# Reshaping a nanobody against an archaeal ubiquitin-like domain

The target is a ubiquitin-like domain-containing protein from Thermoplasmata, and the sequence here may be just one domain of it.

Target sequence: MVRFTLKNITRDFSIRMDMPGDESIMEIRDTVEDYWGETDIVLVKDYYLLDFEKTVGEELADGDLVEIIPDPSMLRTSLYQVSER

Starting nanobody (VHH): EVQLQESGGGLVQAGGSLRLSCAASGSNFSSIDMGWYRQAPGKQREVVAVIYSDGDTNYVDSVKGRFTISRDNAKNTVYLQMNSLKPEDTAVYYCNVQDYRATRYGEWGKGTLVTVSS

Predicted starting complex, target first:
Amino acid sequence: MVRFTLKNITRDFSIRMDMPGDESIMEIRDTVEDYWGETDIVLVKDYYLLDFEKTVGEELADGDLVEIIPDPSMLRTSLYQVSER
Amino acid sequence: EVQLQESGGGLVQAGGSLRLSCAASGSNFSSIDMGWYRQAPGKQREVVAVIYSDGDTNYVDSVKGRFTISRDNAKNTVYLQMNSLKPEDTAVYYCNVQDYRATRYGEWGKGTLVTVSS
């Protein structure tokens, strides 16, 4: 089991997570949807994006902080549309 | 195992108080993290407050200072004391184990309705 903190930056709310090391990082994204209804997000640890194709044990260790951040590709698309006007 | 029962909901005027209870059956309650969740009409269910087995707590900003989550391990019960209630707190309130397997794959109870009138 890997124990880490999942912090939703935009909602200023943190939840302790306890997940098997062989669990997919994708389960964290799906849990974010269950808790906050957010789907267009990335997961960040120490300025690195977590890889949704990897496992919890591959990416995380006990005591890590994982931050939920809106997906920048969606923000960049919006800014591009505004700048054309 | 899937035996959680919410109670304590009702109709209350704005500024009023309610205390919700979540009775659990089964072993290991004292080692389990618990949460309260709510679903307003037409909205997705959201997390409101969590309490960990070590007694630490966390709250969504909209309820900080007004709601208090607590637990009584001898009674296998979690409480949500709701003070200074607002119309926007109107929702069905659910309790569950604070674990992604329970919230994603487990069963949810019927909840308890809280209606706050202005």

The site spans a strand and a helix of the target. The strand presents Phe13, Ile15, Arg16, Met17 and Met19, while the helix carries Tyr35 and the acidic Glu27, Asp30 and Asp34.

Every structure and binding effect described here is computed, not measured. Each design is compared with the template, the best binder so far. Mutations are always in the binder, and target residues are labelled as such. Numbering runs sequentially along each chain, without an antibody scheme.

## 1. What do Tyr52→Leu and Tyr59→His do?

Prediction: The design ranks lower than the template. In CDR2, Tyr52 rests against target Arg16 and hydrogen-bonds to its backbone. Leucine hardly reaches that arginine, and binder Asp56 loses its salt bridge to it. Position 59 only grazes target Phe13 either way, so position 52 is the likelier cause.

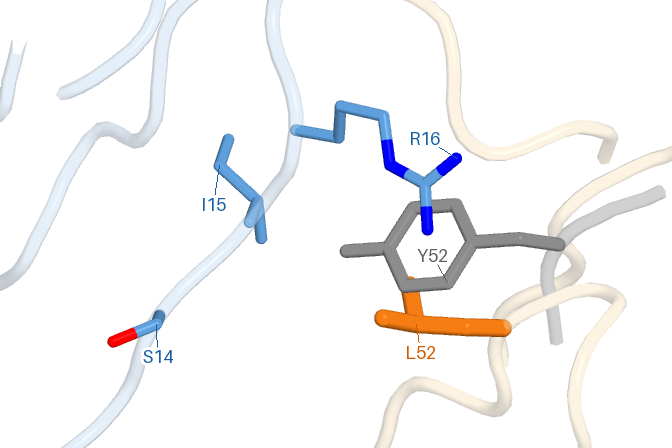
Tyr52→Leu beside target Ile15 and Arg16, with the old side chain gray, the new one orange and target residues blue. Dashes in these pictures mark polar contacts in a single prediction; the text counts only contacts that most of the models share.

## 2. How do Asp99→Tyr and Arg104→Tyr fare?

Prediction: They rank far lower, with no reliable binding pose. In the template's CDR3, Arg104 forms salt bridges with target Glu27, Asp30 and Asp34, while Asp99 makes little contact. Removing a positive charge from this acidic patch plausibly does the damage.

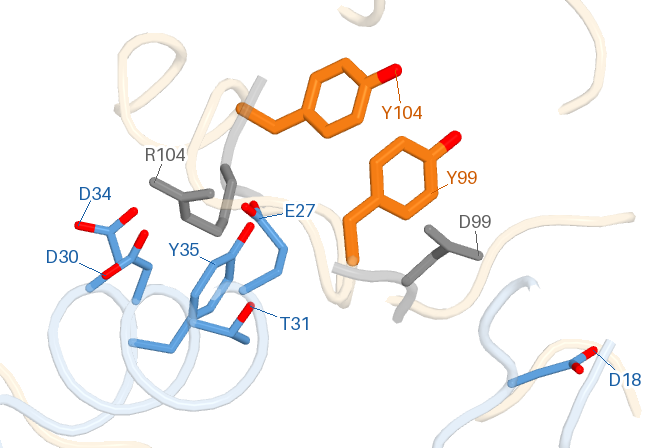
Arg104→Tyr and Asp99→Tyr with target Asp18, Glu27, Asp30 and Asp34.

## 3. What about Tyr52→Ser with Tyr100→Pro?

Prediction: This pair ranks far lower and cannot be placed confidently on the target. Tyr100 normally lies against target Met19, Pro20 and Thr31 and hydrogen-bonds to target Glu23. Both mutations remove a contacting ring, and proline may also distort CDR3.

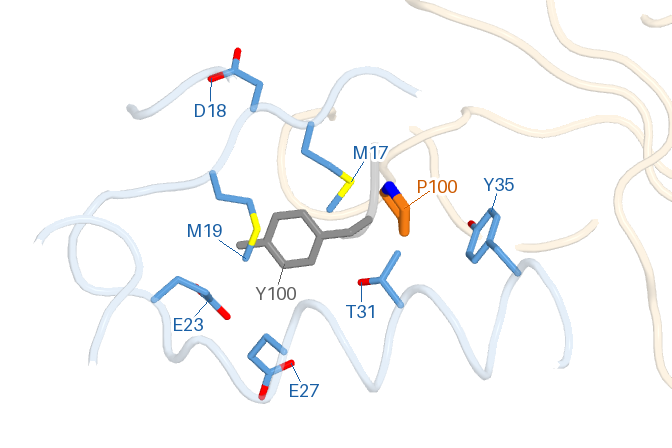
Tyr100→Pro near target Met19, Glu23 and Thr31.

## 4. What follows from Asn58→Asp and Gln98→Phe?

Prediction: The result ranks far lower, and its pose is uncertain. Asn58 had hydrogen-bonded to the backbone of target Ser14, and Gln98 to target Tyr35. Neither new side chain can donate a hydrogen bond as those amides can, which may matter.

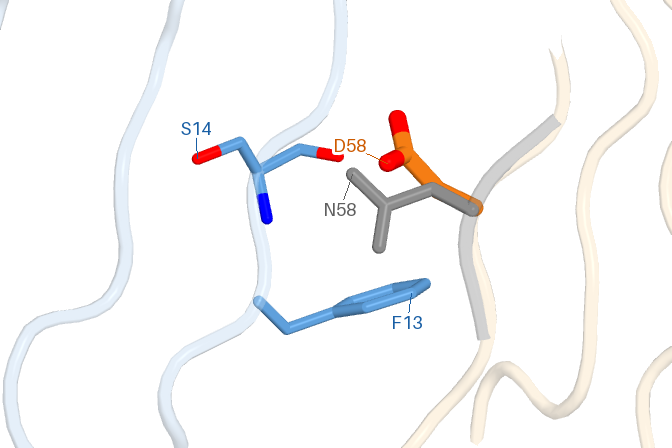
Asn58→Asp, overlaid on the template's pose, beside target Phe13 and Ser14.

## 5. Where do Tyr52→Glu and Tyr100→Phe land?

Prediction: They rank far lower, without a dependable pose. Glutamate could in principle pair with target Arg16, but it lacks tyrosine's broad packing surface. Phenylalanine keeps the ring at 100 while dropping the hydroxyl suited to bonding with target Glu23.

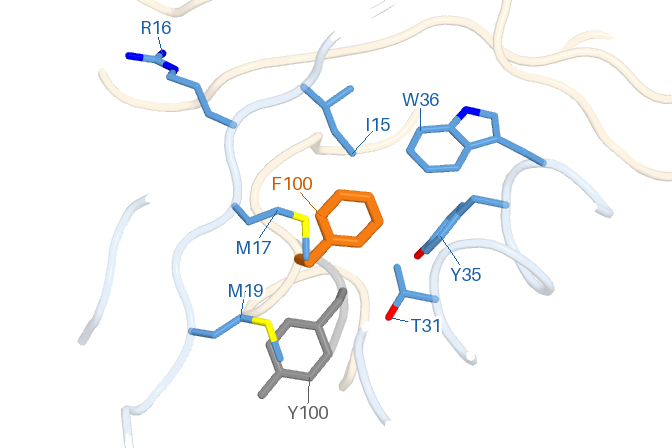
Tyr100→Phe among target Met17, Met19, Thr31 and Tyr35.

## 6. What happens with Gln98→Phe and Thr103→Phe?

Prediction: The design ranks lower. Phe98 still touches target Ile15 and Tyr35 but loses glutamine's hydrogen bond to the latter. Phe103 keeps contact with target Tyr35 and adds target Asp34, while binder Tyr37 and Arg104 lose some packing against the helix. The added bulk apparently does not repay those losses.

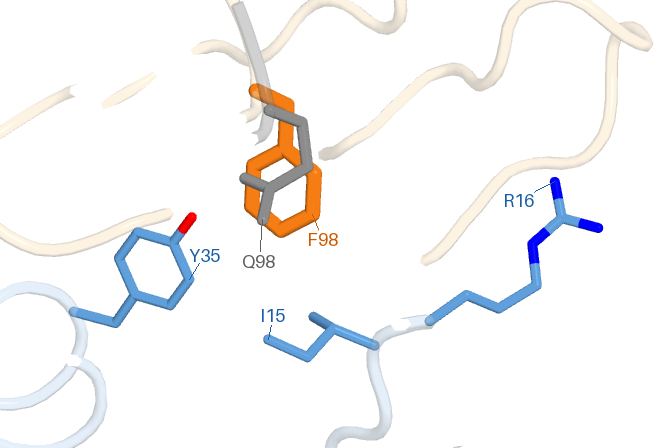
Gln98→Phe with target Ile15, Arg16 and Tyr35.

## 7. How do Tyr52→Asp and Thr103→His compare?

Prediction: They rank far below the template, and no trustworthy pose emerges. Aspartate is probably too short to replace tyrosine against target Arg16, and histidine changes the shape facing target Tyr35. Their effects cannot be separated.

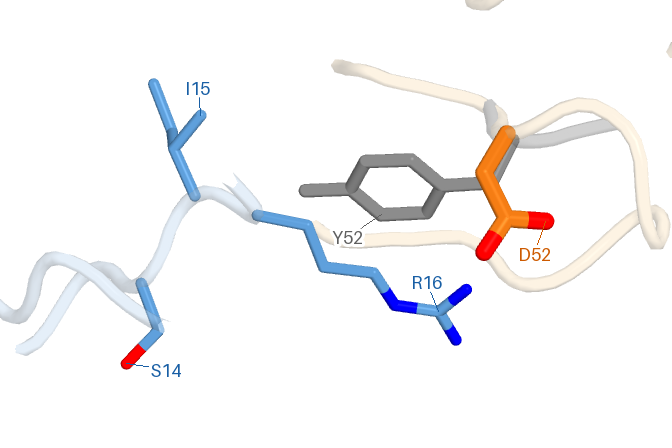
Tyr52→Asp, overlaid on the template's pose, near target Ser14, Ile15 and Arg16.

## 8. What comes of Tyr52→Ser and Tyr100→Arg?

Prediction: This design ranks far lower, with its placement unresolved. Arginine might seem a match for the nearby target acids, but position 100 also faces the nonpolar target Met19. Losing both aromatic contacts is a plausible cause, as in design 3.

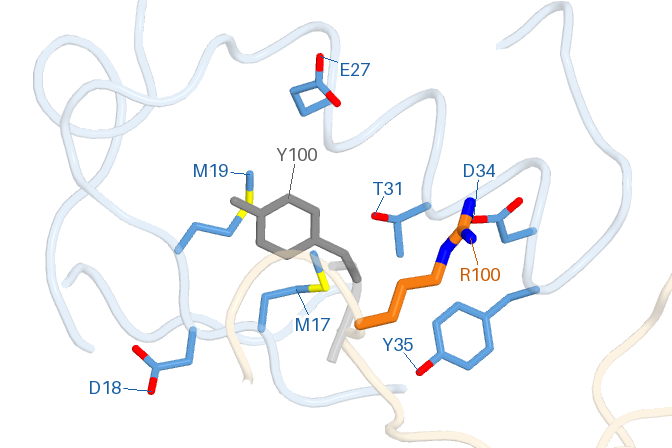
Tyr100→Arg near target Met17, Met19, Glu27 and Asp34.

## 9. What do Val50→Ile and Asn58→Glu do?

Prediction: The design ranks higher and becomes the template. Isoleucine, one carbon larger than valine, keeps contact with target Phe13 and reaches target Ile15. Glu58 preserves asparagine's contact with target Phe13 and its backbone hydrogen bond to target Ser14, and now packs against that serine too.

Fuller coverage of the strand may explain the gain, even though binder Arg104 loses its salt bridge to target Glu27. Neither mutation can take the credit alone.

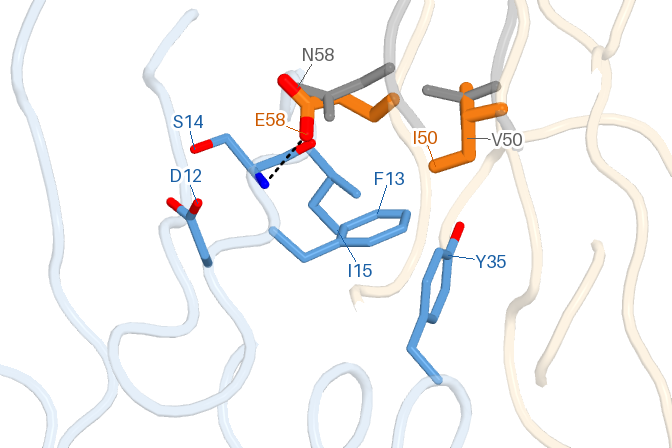
Asn58→Glu and Val50→Ile along target Phe13, Ser14 and Ile15.

## 10. How do Gln98→Trp and Tyr100→Ala fare?

Prediction: They rank far lower than the new template, with no convincing pose. Alanine is too small to cover target Met17, Met19 and Thr31 as Tyr100 does. Tryptophan may also crowd the spot where Gln98 bonds to target Tyr35.

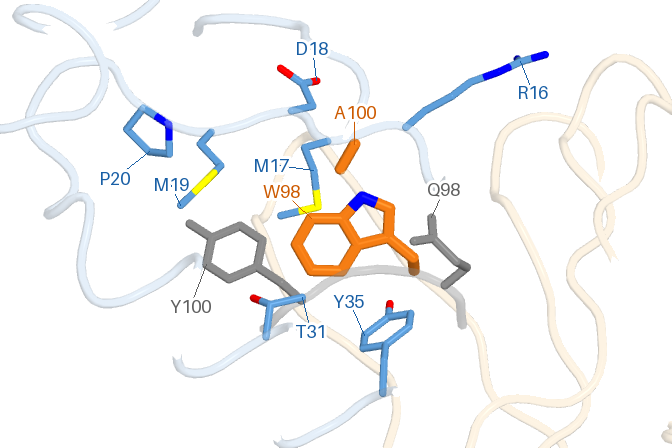
Tyr100→Ala and Gln98→Trp, overlaid on the template's pose, with target Met17, Met19 and Tyr35.

## 11. What about Asp54→Trp with Tyr100→Phe?

Prediction: This pair ranks far lower and has no reliable pose. The template's Asp54 forms a salt bridge with target Arg16, and its Tyr100 hydrogen-bonds to target Glu23. Trading the charge and the hydroxyl for hydrophobic surface probably sacrifices both links.

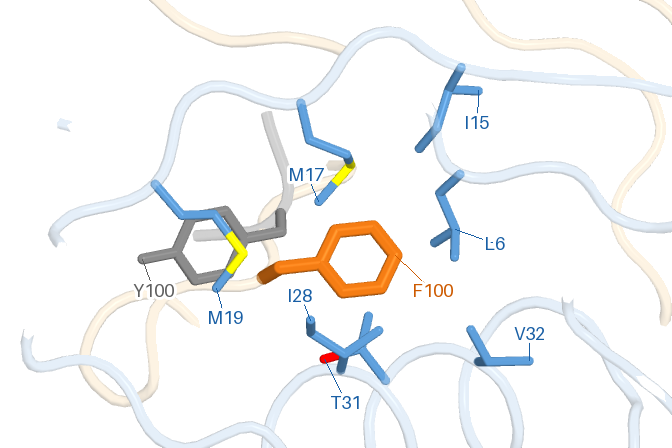
Tyr100→Phe among target Ile15, Met17, Met19 and Thr31.

## 12. Where do Tyr52→Phe and Tyr59→His land?

Prediction: They rank lower. Phe52 lies against target Ile15 and Arg16 but loses the backbone hydrogen bond, and binder Glu58 loses its own to target Ser14. This suggests that tyrosine's hydroxyl matters. However, His59, which only brushes target Phe13, also appears in design 1 and could contribute.

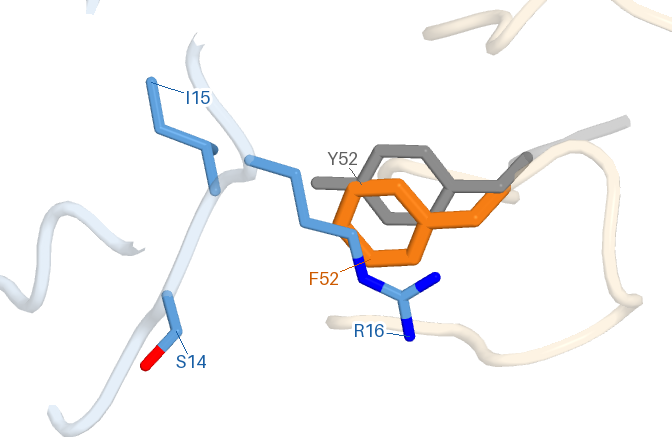
Tyr52→Phe beside target Ser14, Ile15 and Arg16.

## 13. What follows from Tyr100→Thr and Arg104→Ser?

Prediction: The design ranks far lower, and its position on the target is uncertain. CDR3 gives up both the ring covering target Met17 and Met19 and the charge pairing with target Asp30 and Asp34. Small polar side chains probably replace neither.

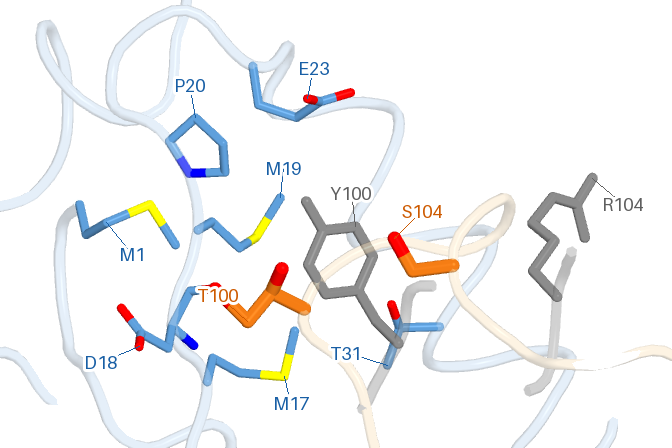
Tyr100→Thr and Arg104→Ser with target Met17, Met19, Glu23 and Thr31.

## 14. What happens with Gln98→Phe and Thr103→Ser?

Prediction: Together they rank far lower, leaving no dependable pose. Both original residues touch target Tyr35. Phenylalanine cannot make glutamine's hydrogen bond and serine lacks threonine's methyl group, so the fit around that tyrosine may suffer at both positions.

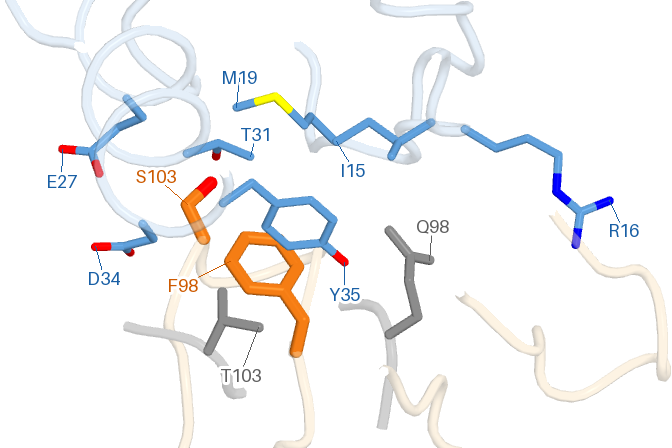
Gln98→Phe and Thr103→Ser near target Ile15, Asp34 and Tyr35.

## 15. How do Tyr59→Val and Thr103→Ile compare?

Prediction: They rank higher, and both are carried forward. Ile103 meets target Tyr35 as threonine did, but its nonpolar side chain may suit the ring better. Val59, like tyrosine, only skims target Phe13. Binder Arg104 regains its salt bridge to target Glu27 while losing packing against target Asp34. These contacts do not settle which mutation helps.

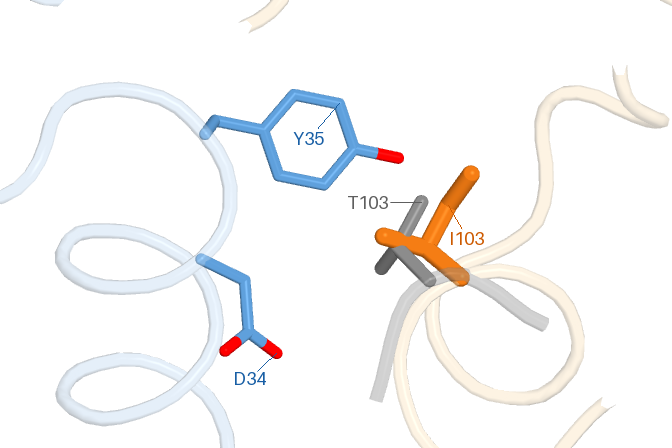
Thr103→Ile beside target Asp34 and Tyr35.

## 16. What comes of Tyr100→Trp and Ala102→Ile?

Prediction: This design ranks higher and takes over as the template. Trp100 still covers target Met17 and Met19, and exchanges the hydrogen bond to target Glu23 for one to the backbone of target Asp18. Its large ring system and NH donor seem well matched to a nonpolar patch edged by backbone.

Position 102 makes no lasting target contact before or after, though an indirect effect is possible. Elsewhere, binder Asp61 gains contact with target Arg11, and binder Lys64 bonds to the backbone of target Asp12.

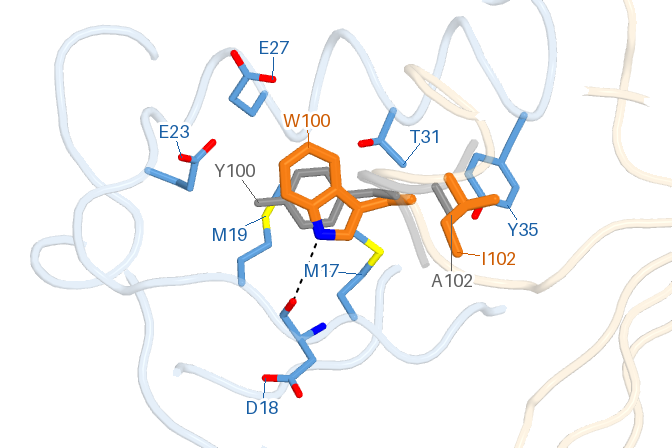
Tyr100→Trp and Ala102→Ile with target Met17, Asp18, Met19 and Glu23.

## 17. What do Tyr52→Leu and Val59→Trp do?

Prediction: The design ranks far lower. Leu52 touches target Arg16 without bonding to its backbone, and binder Asp54 and Asp56 both lose their salt bridges to that arginine. Binder Glu58 also loses its bond to target Ser14, while Trp59 scarcely meets the target. CDR2's polar contacts appear to depend on one another.

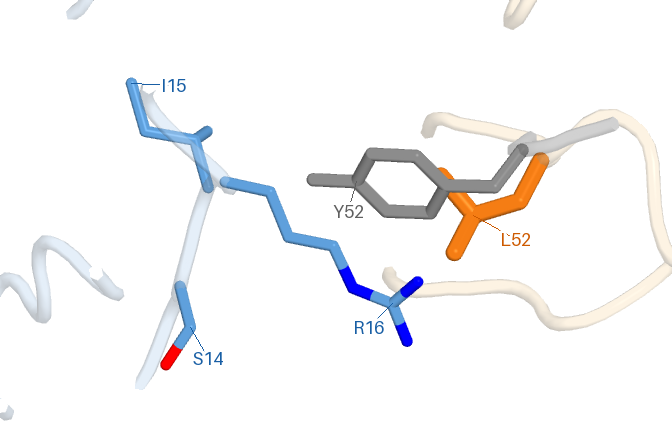
Tyr52→Leu near target Ser14, Ile15 and Arg16.

## 18. How do Gln98→Val and Ile102→Leu fare?

Prediction: They rank far lower. The shorter Val98 loses the hydrogen bond and most of the contact with target Tyr35, while position 102 still has no steady partner. That points to position 98, and extra packing by binder Trp100 and Ile103 does not appear to compensate.

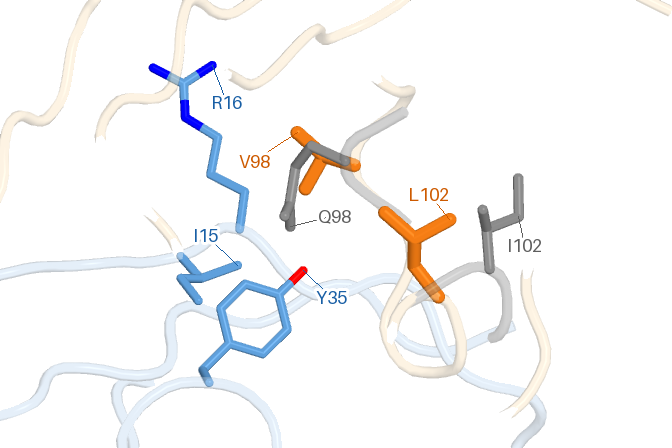
Gln98→Val and Ile102→Leu with target Ile15, Arg16 and Tyr35.

## 19. What about Ile50→Leu with Tyr105→Phe?

Prediction: This pair ranks lower. Leu50 retains contact with target Phe13 and Ile15, while Phe105 loses tyrosine's faint touch on target Glu27. Binder Arg104 loses hydrogen bonds to target Glu27 and Thr31 but gains a salt bridge with target Asp30. These mixed changes give no clear explanation.

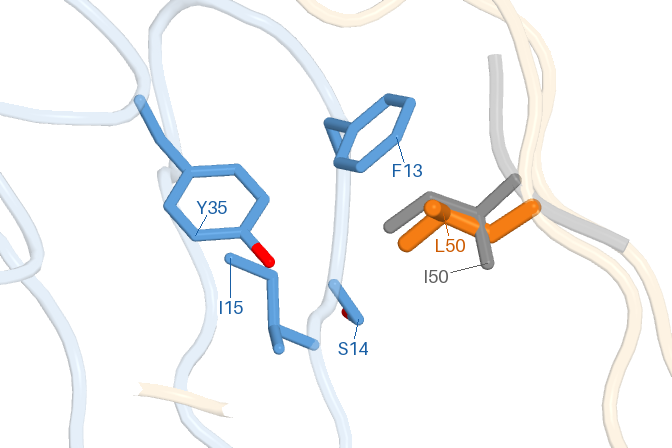
Ile50→Leu beside target Phe13, Ile15 and Tyr35.

## What does this target want from a binder?

The best overall is design 16, which ranks far higher than the start and has a confidently predicted interface. It carries Val50→Ile, Asn58→Glu, Tyr59→Val, Tyr100→Trp, Ala102→Ile and Thr103→Ile.

Final sequence: EVQLQESGGGLVQAGGSLRLSCAASGSNFSSIDMGWYRQAPGKQREVVAIIYSDGDTEVVDSVKGRFTISRDNAKNTVYLQMNSLKPEDTAVYYCNVQDWRIIRYGEWGKGTLVTVSS

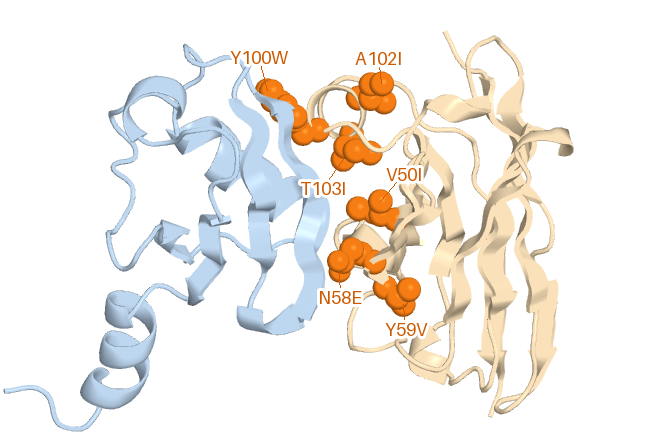
The final complex, with the target pale blue, the binder pale orange and side chains that differ from the start as orange spheres.

Because the mutations come in pairs, preferences at single positions are inferences. Along the target's strand, the predictions favor a branched, nonpolar Ile50 over target Phe13 and Ile15, and a long, polar Glu58 at target Ser14. Target Arg16 is best served by Tyr52, with both ring and hydroxyl, alongside the binder's acidic Asp54 and Asp56.

In CDR3, they favor an aromatic hydrogen-bond donor at 100, with tryptophan covering the target's methionines in the best design, and a positive Arg104 against the acidic helix. Around target Tyr35, they favor hydrogen-bonding Gln98 and nonpolar Ile103, supported by the binder's framework residues Tyr37 and Val47.

The predictions argue against replacing Tyr52 or Gln98, putting phenylalanine or a nonaromatic residue at 100, or removing the charge at 54 or 104. Added bulk fares best when the hydrogen bonds to the target's strand and its Tyr35 survive.